# Questions and worked answers on a minibinder for UPF0102 protein LBMAG22_07130

The target is UPF0102 protein LBMAG22_07130, from Bacteroidota.

Target sequence: MTKHIEIGIKGEDLAAEWLQKKGYKITHRNWRHRHFEIDIIARRGATLHFIEVKTRTSQLYGGPELSVNWKKMLRLKRAAVHYLHVHPGHSWIQFDIVAITLKNKQPPLIELFMDI

Starting binder, a minibinder of 72 residues: MIRLRIRTNDDDDDGEVVFYIDPSKMSVQELVRLYYRIRPEHISNGGGDDDDIEYYLTLLFFEAYRLMRRAR

Predicted starting complex, target first:
């Protein structure tokens, strides 16, 4: 198993724990249907959140990579429409990114980018 | 009322389906139902053509959703 995959799994666990402490109720993790994938689906209040988790190590960059890939975001939105088809009854939806930077010998940095 | 024109083919013929919607009076469930009424059932058997149609439908869905949110 590659180190890249293990870093991603750790990031999703951190994101889930962090979101729960912020009052999110996680409905699904790693939701898959056909070829659609969504990292975290969670409710907070009346809104259903579709959340992408981005995990990076501080060893791999000279600064944070904050660019949003429009094609990847569009794939997330396509997956969300399919999710709403299979799980009806939601009135409001939102798309967020949780960015996690794993730091050498320091606590991780967790950032929430809302309503993307 | 908003009129939506959706091309059904990417070949020589200009196939076009016209839908009239008012997003300010719709729910998320109604938008999802519209999405799947436009999307032909067998289109997923194809390849890149299916992706182009779903790309357009997704953009349309979220533009309609944006208008629905603003009307609230």
């Amino acid at each position: 198993m590659t180190k890249h995959i293990e870093i991603g799994i750790k990031g999703e666990d951190l994101a889930a724990e962090w979101l729960q402490k912020k009052g999110y109720k996680i409905t699904h993790r790693n939701w898959r249907h056909r070829h659609f994938e969504i990292d975290i689906i969670a409710r907070r209040g009346a809104t259903l959140h579709f959340i992408e988790v981005k995990t990076r190590t501080s060893q791999l960059y000279g600064g944070p990579e904050l660019s949003v890939n429009w094609k990847k975001m569009l794939r997330l939105k396509r997956a969300a429409v399919h999710y709403l088809h299979v799980h009806p009854g939601h009135s409001w939806i939102q798309f967020d990114i949780v960015a996690i930077t794993l730091k050498n010998k320091q606590p991780p940095l967790i950032e929430l980018f809302m309503d993307i | 009322m908003i009129r939506l024109r959706i091309r059904t083919n990417d070949d020589d013929d200009d196939g076009e389906v016209v839908f009239y919607i008012d997003p300010s009076k719709m729910s998320v469930q109604e938008l999802v139902r519209l999405y799947y009424r436009i999307r032909p059932e067998h289109i997923s058997n194809g390849g890149g053509d299916d992706d182009d149609i779903e790309y357009y439908l997704t953009l349309l869905f979220f533009e309609a959703y944006r208008l629905m949110r603003r009307a609230r």

Every structure and every effect described here was computed by a structure prediction model; nobody has measured binding. The template is always the best design so far, and each variant is compared with it.

1. Rate R69→Q, a substitution in the binder's helix 2: helps, hurts, or neutral? Hurts, and the predicted loss is large. In the template, R69 lies against target W92 and forms a salt bridge with target D115. Q69 still touches W92, but the salt bridge is gone. Nearby, binder Y65 also loses its contact with W92, while V28 picks up target S91. The likely reason is charge: glutamine is polar but neutral, so it cannot pair with an aspartate as arginine does. The template keeps R69.

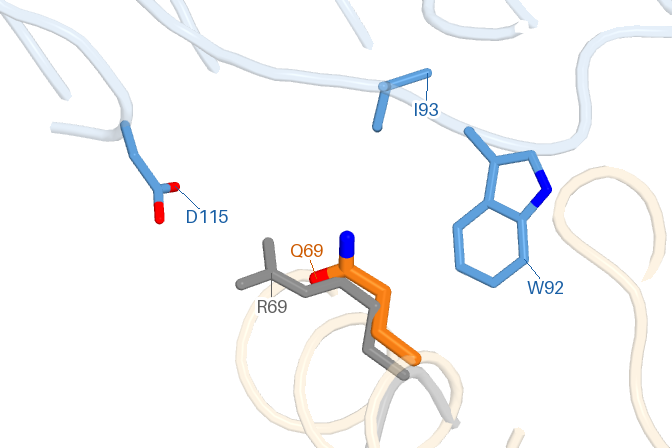
Close-up of R69→Q with target W92, I93 and D115; the old side chain is gray, the new one orange and the target's residues blue. The close-ups each come from a single predicted structure, whose polar contacts are dashed; a bond that most other predictions lack is treated as absent in the text.

2. Will V28→Q, in helix 1 of the binder, let it engage the target more strongly? No, much less strongly, according to the model. V28 is a small greasy residue resting on target L84. With Q28 in its place, the model no longer settles on a reliable placement for the binder, so there are no new contacts to interpret. A plausible reading is that a polar side chain is a poor partner for leucine. V28 stays in the template.

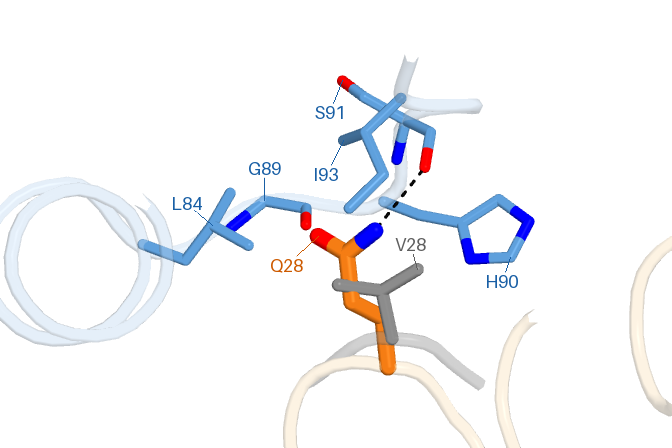
Close-up of V28→Q with target L84, G89, H90, S91 and I93.

3. If we introduced V32→Y, one helical turn further along helix 1, should we expect the binder to improve? No, expect a steep decline. V32 touches target L84 and H85 in the template. The variant's docking is too uncertain to show what Y32 would touch instead. Tyrosine is far larger than valine, so the simplest inference is that this spot between the two chains lacks room for it. The template is unchanged.

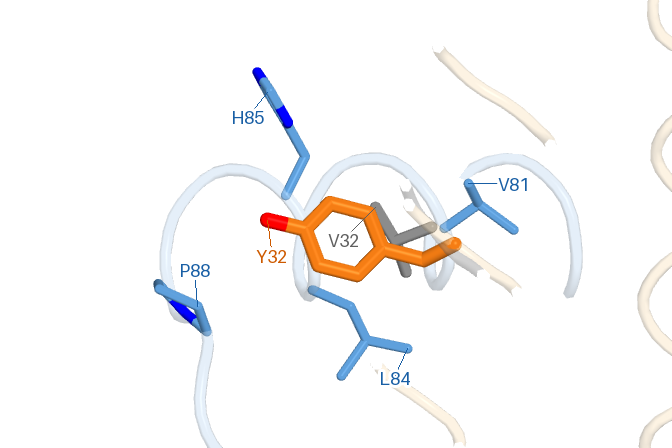
Close-up of V32→Y with target V81, L84, H85 and P88.

4. State how E54→R, F61→Y and R72→Q, introduced together, alter the interaction between the binder and the target. The interaction is greatly diminished in the prediction. In the template, E54 on helix 2 pairs with target R78, F61 on the same helix touches target V81, and R72 in the C-terminal tail lies on target W92. None of these contacts can be traced in the variant, whose position on the target is unclear. E54→R probably contributes, since it sets a positive charge facing the positive R78, but the trial cannot divide the blame among three changes. All three are dropped.

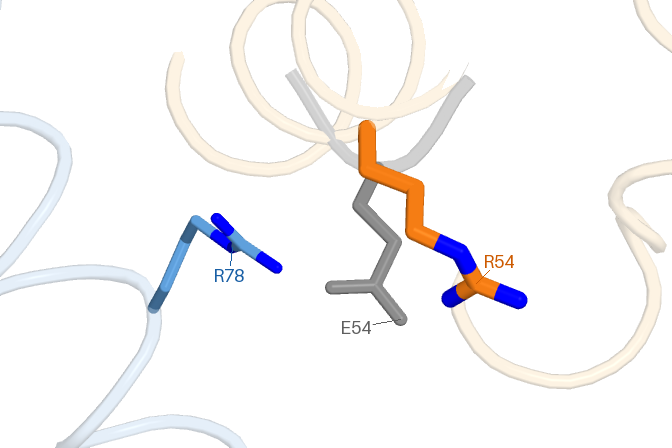
Close-up of E54→R with target R78.

5. Quick question: do Q29→L, Y36→T, T58→Y and Y65→W together make the binder bind the target better? No, it is predicted to bind far worse. Q29 and Y36 are on helix 1: the first touches target P88, the second touches H85 and hydrogen-bonds to H82. On helix 2, T58 fits among target L74, K77 and R78, while Y65 covers W92 and I93 and hydrogen-bonds to the backbone of I93. The model gives no dependable arrangement for the variant. Bulk at position 58 may be part of the trouble, tyrosine being much larger than threonine, though the four changes cannot be separated. The template stands.

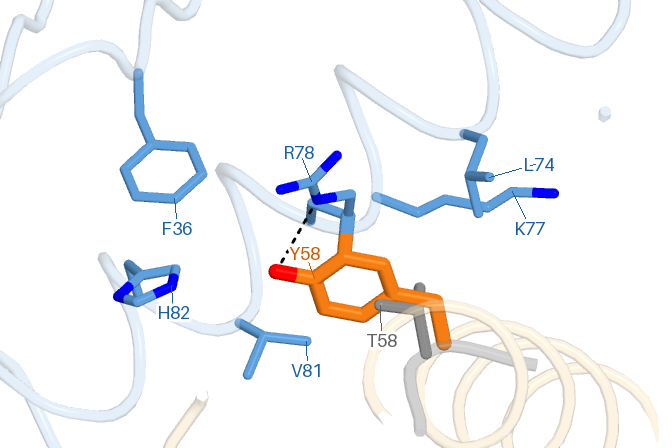
Close-up of T58→Y with target F36, L74, K77, R78, V81 and H82.

6. Rate the joint substitutions Y55→I, L59→F, F62→E and R69→I, all on helix 2: helps, hurts, or neutral? Hurts, with a large predicted loss. Y55 contacts target W70 and L74, L59 contacts L74, and F62 reaches K77, V81, I93 and F95. R69 brings its W92 contact and its salt bridge to D115. With all four replaced, the binder has no trustworthy placement. F62→E is a reasonable suspect, because it puts a charged side chain among the greasy target residues V81, I93 and F95, but its share is not isolated. None of the four is kept.

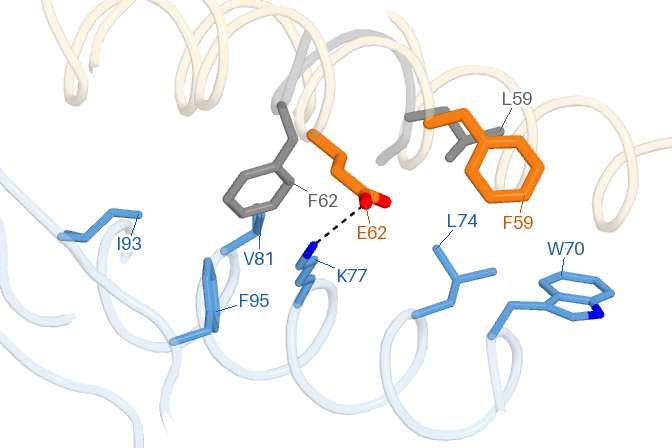
Close-up of F62→E and L59→F with target W70, L74, K77, V81, I93 and F95.

7. Will V32→P, D51→E and R72→Y, made together, let the binder engage the target more strongly? No, far less strongly, by the model's estimate. V32 touches target L84 and H85, D51 at the start of helix 2 forms a salt bridge with R78, and R72 lies on W92. The variant's contacts cannot be read with any confidence. Proline disfavors helices, so V32→P may disturb helix 1 itself; D51→E keeps its negative charge and looks milder on paper. That remains an inference, as the three were tested only as a set. The template does not change.

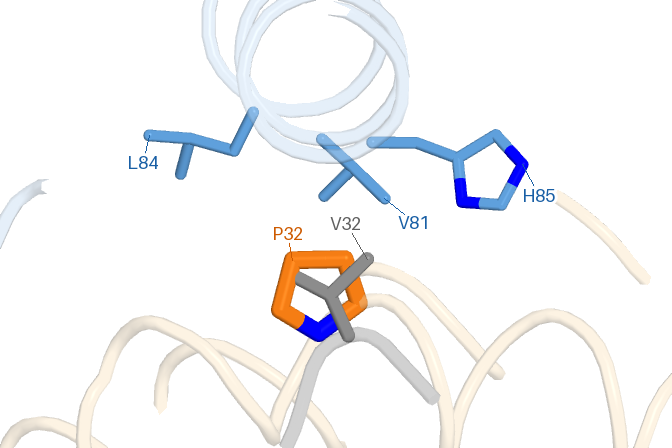
Close-up of V32→P with target V81, L84 and H85.

8. If we introduced Y55→D on helix 2, should we expect the binder to improve? No, expect no meaningful change. Y55 lies against target W70 and L74. D55 gives up W70, stays in touch with L74, and gains a salt bridge with target R78. The computed result looks like an even trade, an aromatic contact exchanged for a charge pair. Since nothing is gained overall, the template retains Y55.

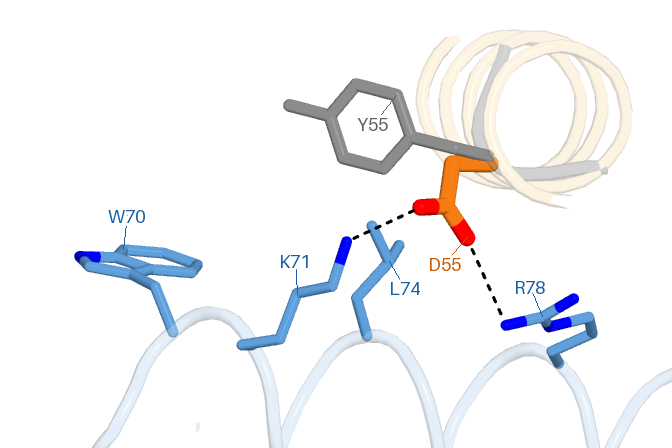
Close-up of Y55→D with target W70, K71, L74 and R78.

9. State how S44→D, L59→M and R72→I, taken together, alter the interaction between the binder and the target. The interaction is predicted to be strongly diminished. Yet the contacts look much as before: M59 still meets target L74, I72 still meets W92, and D44, at the end of helix 1, comes only marginally near R34. S44 had no lasting contact to lose, and binder V28 even adds one with S91. The listed contacts do not explain so large a drop, and the trial does not show which substitution causes it. The template is kept as it was.

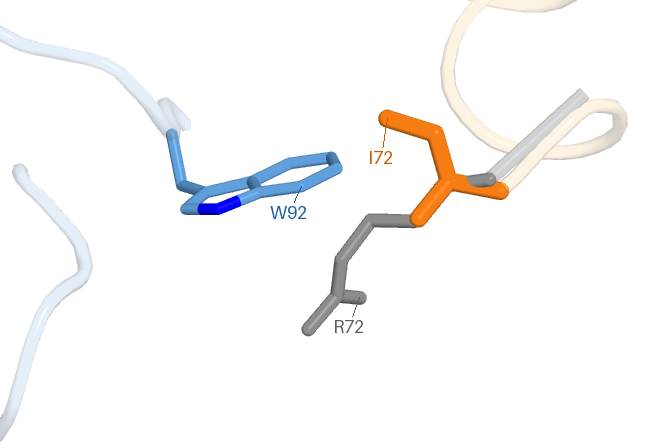
Close-up of R72→I with target W92.

10. Quick question: do Y36→H, F62→L and M68→R together make the binder bind the target better? No, the model has it binding much worse. Y36 on helix 1 touches target H85 and hydrogen-bonds to H82. On helix 2, F62 fills a space lined by K77, V81, I93 and F95, and M68 touches W92. The variant yields no placement firm enough to compare. Leucine is greasy like phenylalanine but smaller and not aromatic, so it may fill the space around F62 less well; the other two changes could matter just as much. The template carries on without them.

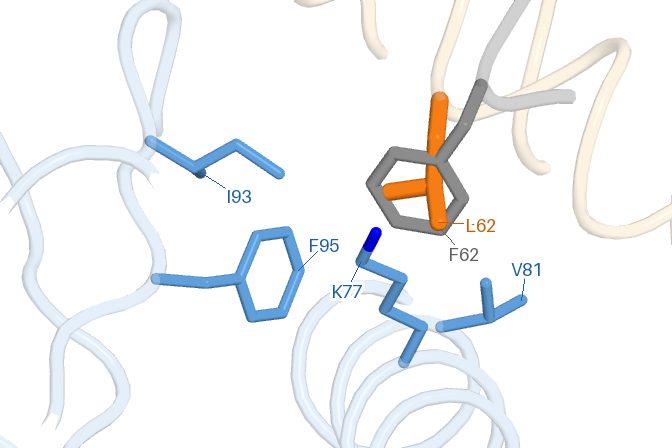
Close-up of F62→L with target K77, V81, I93 and F95.

11. Rate V28→L on helix 1: helps, hurts, or neutral? Helps, by a clear margin in the prediction. V28 touches only target L84. L28 keeps that contact and adds H90 and S91. Leucine is as greasy as valine but longer, which probably lets it cover more of the target's surface. As the only substitution made, it can take the credit. L28 becomes part of the template.

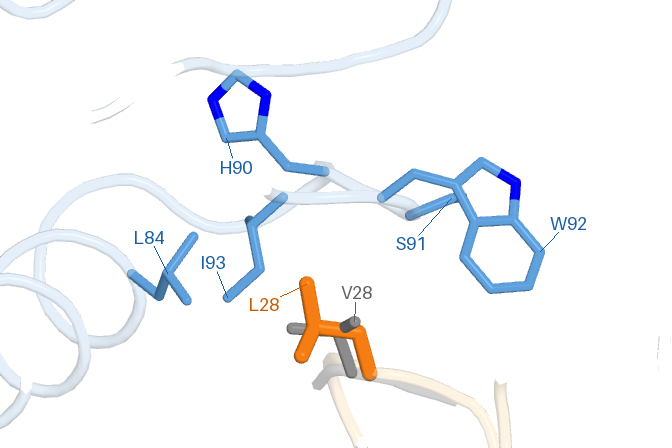
Close-up of V28→L with target L84, H90, S91, W92 and I93.

12. Will Y35→A, F61→Y, R69→Y and R72→T, combined on the L28 template, let the binder engage the target more strongly? No, the computed engagement is far weaker. Y35 on helix 1 and F61 on helix 2 both touch target V81. R69 and R72 both lie on W92, and R69 also pairs with D115. In the variant, the binder's location on the target is not reliably predicted. R69→Y removes the positive charge that answers D115, which likely costs something, but three other changes came with it. The template keeps its four original residues.

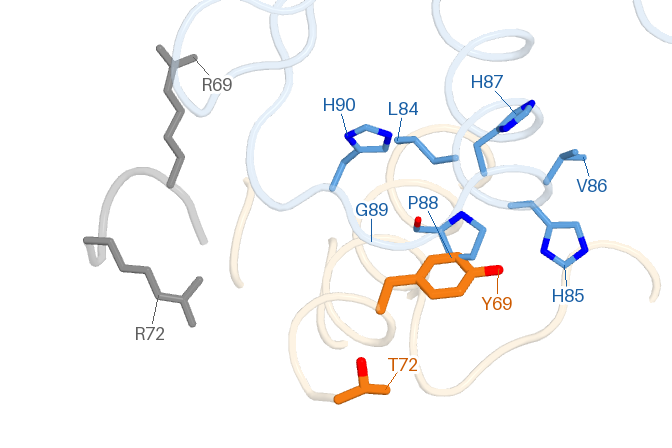
Close-up of R69→Y and R72→T, with the variant laid onto the earlier design's pose, and target L84, H85, V86, H87, P88, G89 and H90.

13. If we introduced Y35→F, Y36→F, F61→I and R69→K together, should we expect the binder to improve? No, expect a large decline. Here the contacts can be followed. F35 still touches target V81; F36 gives up the hydrogen bond to H82 but now touches V81, H82 and H85; K69 preserves both the W92 contact and the salt bridge to D115. I61, however, has no steady contact where F61 had met V81, and L28 exchanges H90 for I93. The lost contact at position 61 may contribute, though it seems a small cause for a large effect. The template remains the L28 design.

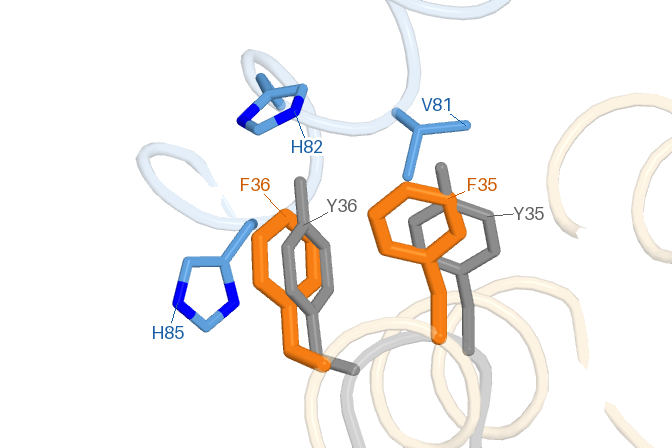
Close-up of Y36→F and Y35→F with target V81, H82 and H85.

14. State how V32→T, E54→S and Y65→D, introduced as a set, alter the interaction between the binder and the target. The interaction is greatly diminished, according to the model. V32 touches target L84 and H85, E54 forms a salt bridge with R78, and Y65 covers W92 and I93 while bonding to the backbone of I93. No confident arrangement survives the three changes. E54→S removes the negative charge facing R78, a probable loss, but one that cannot be weighed apart from the others. The template is not altered.

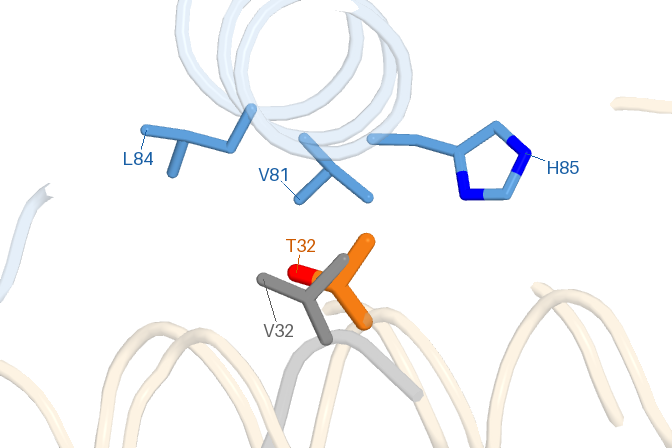
Close-up of V32→T with target V81, L84 and H85.

15. Quick question: do L59→Y, M68→L and R69→H together make the binder bind the target better? No, binding is predicted to be much worse. On helix 2, Y59 loses the contact L59 had with target L74, and L68 loses the one M68 had with W92. H69 stays on W92 and gains a hydrogen bond to the backbone of S91, but the salt bridge to D115 disappears. Y65 also moves off W92. Several contacts fade at once, which fits the decline without singling out one substitution. The template holds.

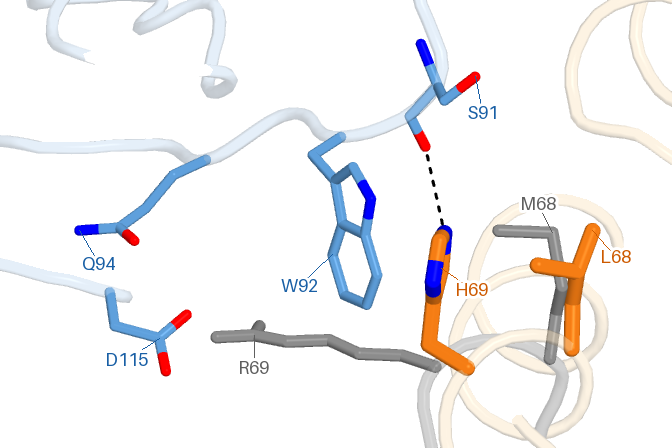
Close-up of R69→H and M68→L with target S91, W92, Q94 and D115.

16. Rate the combination Y35→H, S44→N, E54→S and Y65→K: helps, hurts, or neutral? Hurts, and heavily, in the prediction. S44 makes no steady contact, but the other three do: Y35 with target V81, E54 with R78, and Y65 with W92 and I93. The variant's fit against the target cannot be modelled with confidence. Lysine lacks tyrosine's aromatic ring, so Y65→K may give up much of the cover over W92 and I93; the trial does not prove it. L28 is still the template's only change from the start.

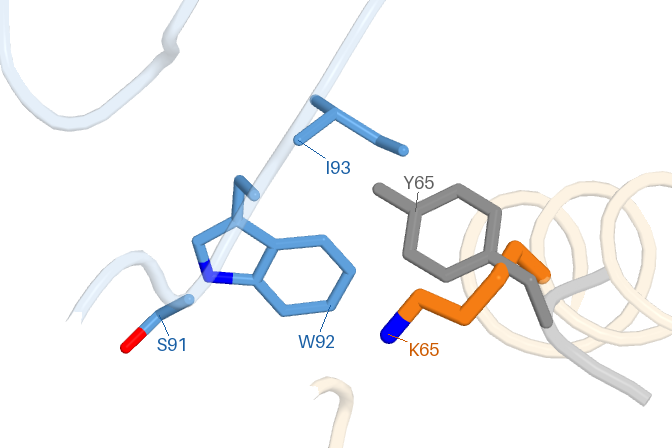
Close-up of Y65→K with target S91, W92 and I93.

17. Will L34→Q, Y36→F, N45→Q and L59→I, made together, let the binder engage the target more strongly? Yes, clearly more strongly, by prediction. F36 loses the hydrogen bond to target H82 but touches V81, H82 and H85. I59 stays on L74, Q34 has no steady contact, and Q45 only grazes R34 and H35. Binder E41 gains hydrogen bonds to H33 and H82 and a contact with R34, while L28 leaves H90 and M68 leaves W92. The wider greasy contact of F36 may help, but the gain belongs to the set. All four substitutions join L28 in the template.

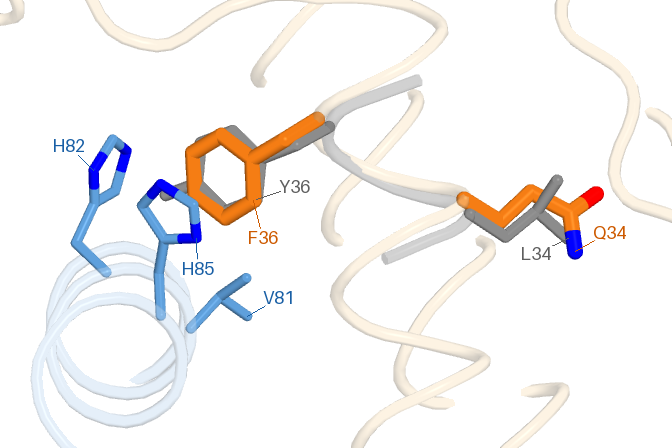
Close-up of Y36→F and L34→Q with target V81, H82 and H85.

18. If we introduced E30→D, H42→A and D50→E together, should we expect the binder to improve? Yes, a clear improvement is expected. D50, at the start of helix 2, has no steady contact, whereas E50 forms a salt bridge with target R34. D30 remains without contact, as E30 was, and A42 gives up only a faint touch on R34. Elsewhere, Q29 now hydrogen-bonds to the backbone of G89 and D51 pairs with R78, while E41 loses its contacts with H33, R34 and H82. Glutamate's longer side chain probably lets its charge reach R34, though the three changes were not tested apart. All three enter the template.

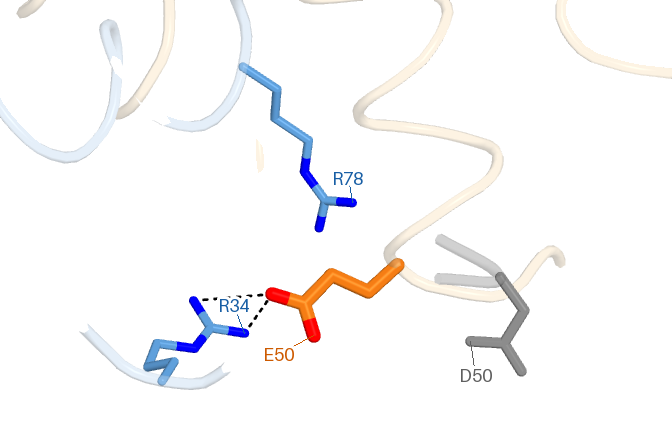
Close-up of D50→E, with the old binder laid onto the new pose, and target R34 and R78.

19. State how F36→L, F62→N and R69→H, added together, alter the interaction between the binder and the target. The interaction is predicted to be far weaker. L36 keeps target V81 and H85 but loses H82. N62 retains only a trace of contact with K77, having lost V81, I93 and F95. H69 bonds to the backbone of S91 and stays on W92, without the salt bridge to D115. The E50 pairing with R34 and the Q29 bond to G89 also vanish. Replacing a large greasy ring with small, polar asparagine is a likely contributor, not an isolated cause. The template is left alone.

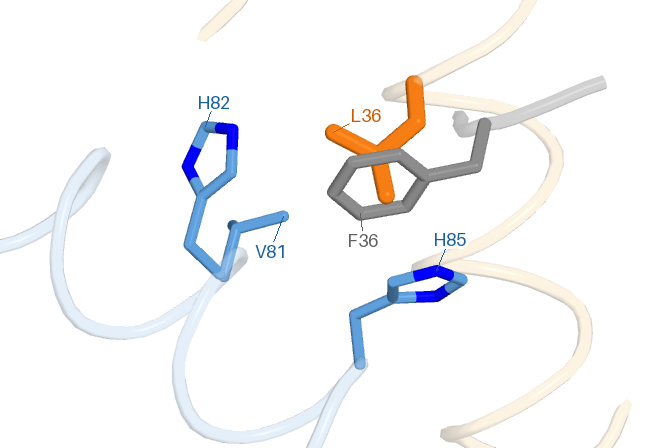
Close-up of F36→L with target V81, H82 and H85.

The best design overall is the template left by the variant with E30→D, H42→A and D50→E. It also carries V28→L, L34→Q, Y36→F, N45→Q and L59→I, and it is predicted to be far better than the start.

Final binder: MIRLRIRTNDDDDDGEVVFYIDPSKMSLQDLVRQYFRIRPEAISQGGGDEDDIEYYLTILFFEAYRLMRRAR

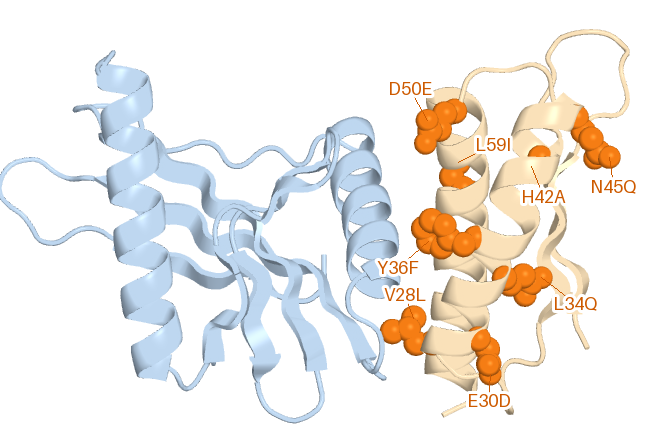
The whole final complex, with the target in pale blue, the binder in pale orange, and the side chains that differ from the start as orange spheres.

What does this target want from a binder? On helix 1, the predictions favor a greasy face. Position 28 gives the cleanest lesson, because its changes were made singly: leucine is better than valine, and glutamine is much worse. Position 32 favors a compact, greasy valine beside target L84 and H85; tyrosine failed alone, and proline and threonine failed in company. Position 36 accepts phenylalanine against V81, H82 and H85, although that residue appeared in both a failed set and a successful one.

On helix 2, the predictions favor large aromatic side chains at 62, near V81, I93 and F95, and at 65, over W92 and I93. Every set that replaced either one did badly, even when Y65 became tryptophan, but neither position was tested alone. Position 59 works with leucine or isoleucine against L74. Position 55 is more forgiving: tyrosine and aspartate come out about even.

Charge matters around the edges. Position 69 should be positive, to pair with D115; losing arginine there for glutamine was costly by itself. Lysine kept the pairing, but in a set that failed. Negative residues at 50, 51 and 54 suit the target's R34 and R78, with the support for E50 coming from a combined change.

What to avoid, then, is a polar residue at 28, bulk at 32, and the loss of positive charge at 69. Be wary, with less certainty, of breaking up the aromatic pair at 62 and 65 or placing a positive charge opposite R78. Finally, kept contacts are no guarantee: the set with S44→D, L59→M and R72→I preserved most of them and was still predicted to be far worse.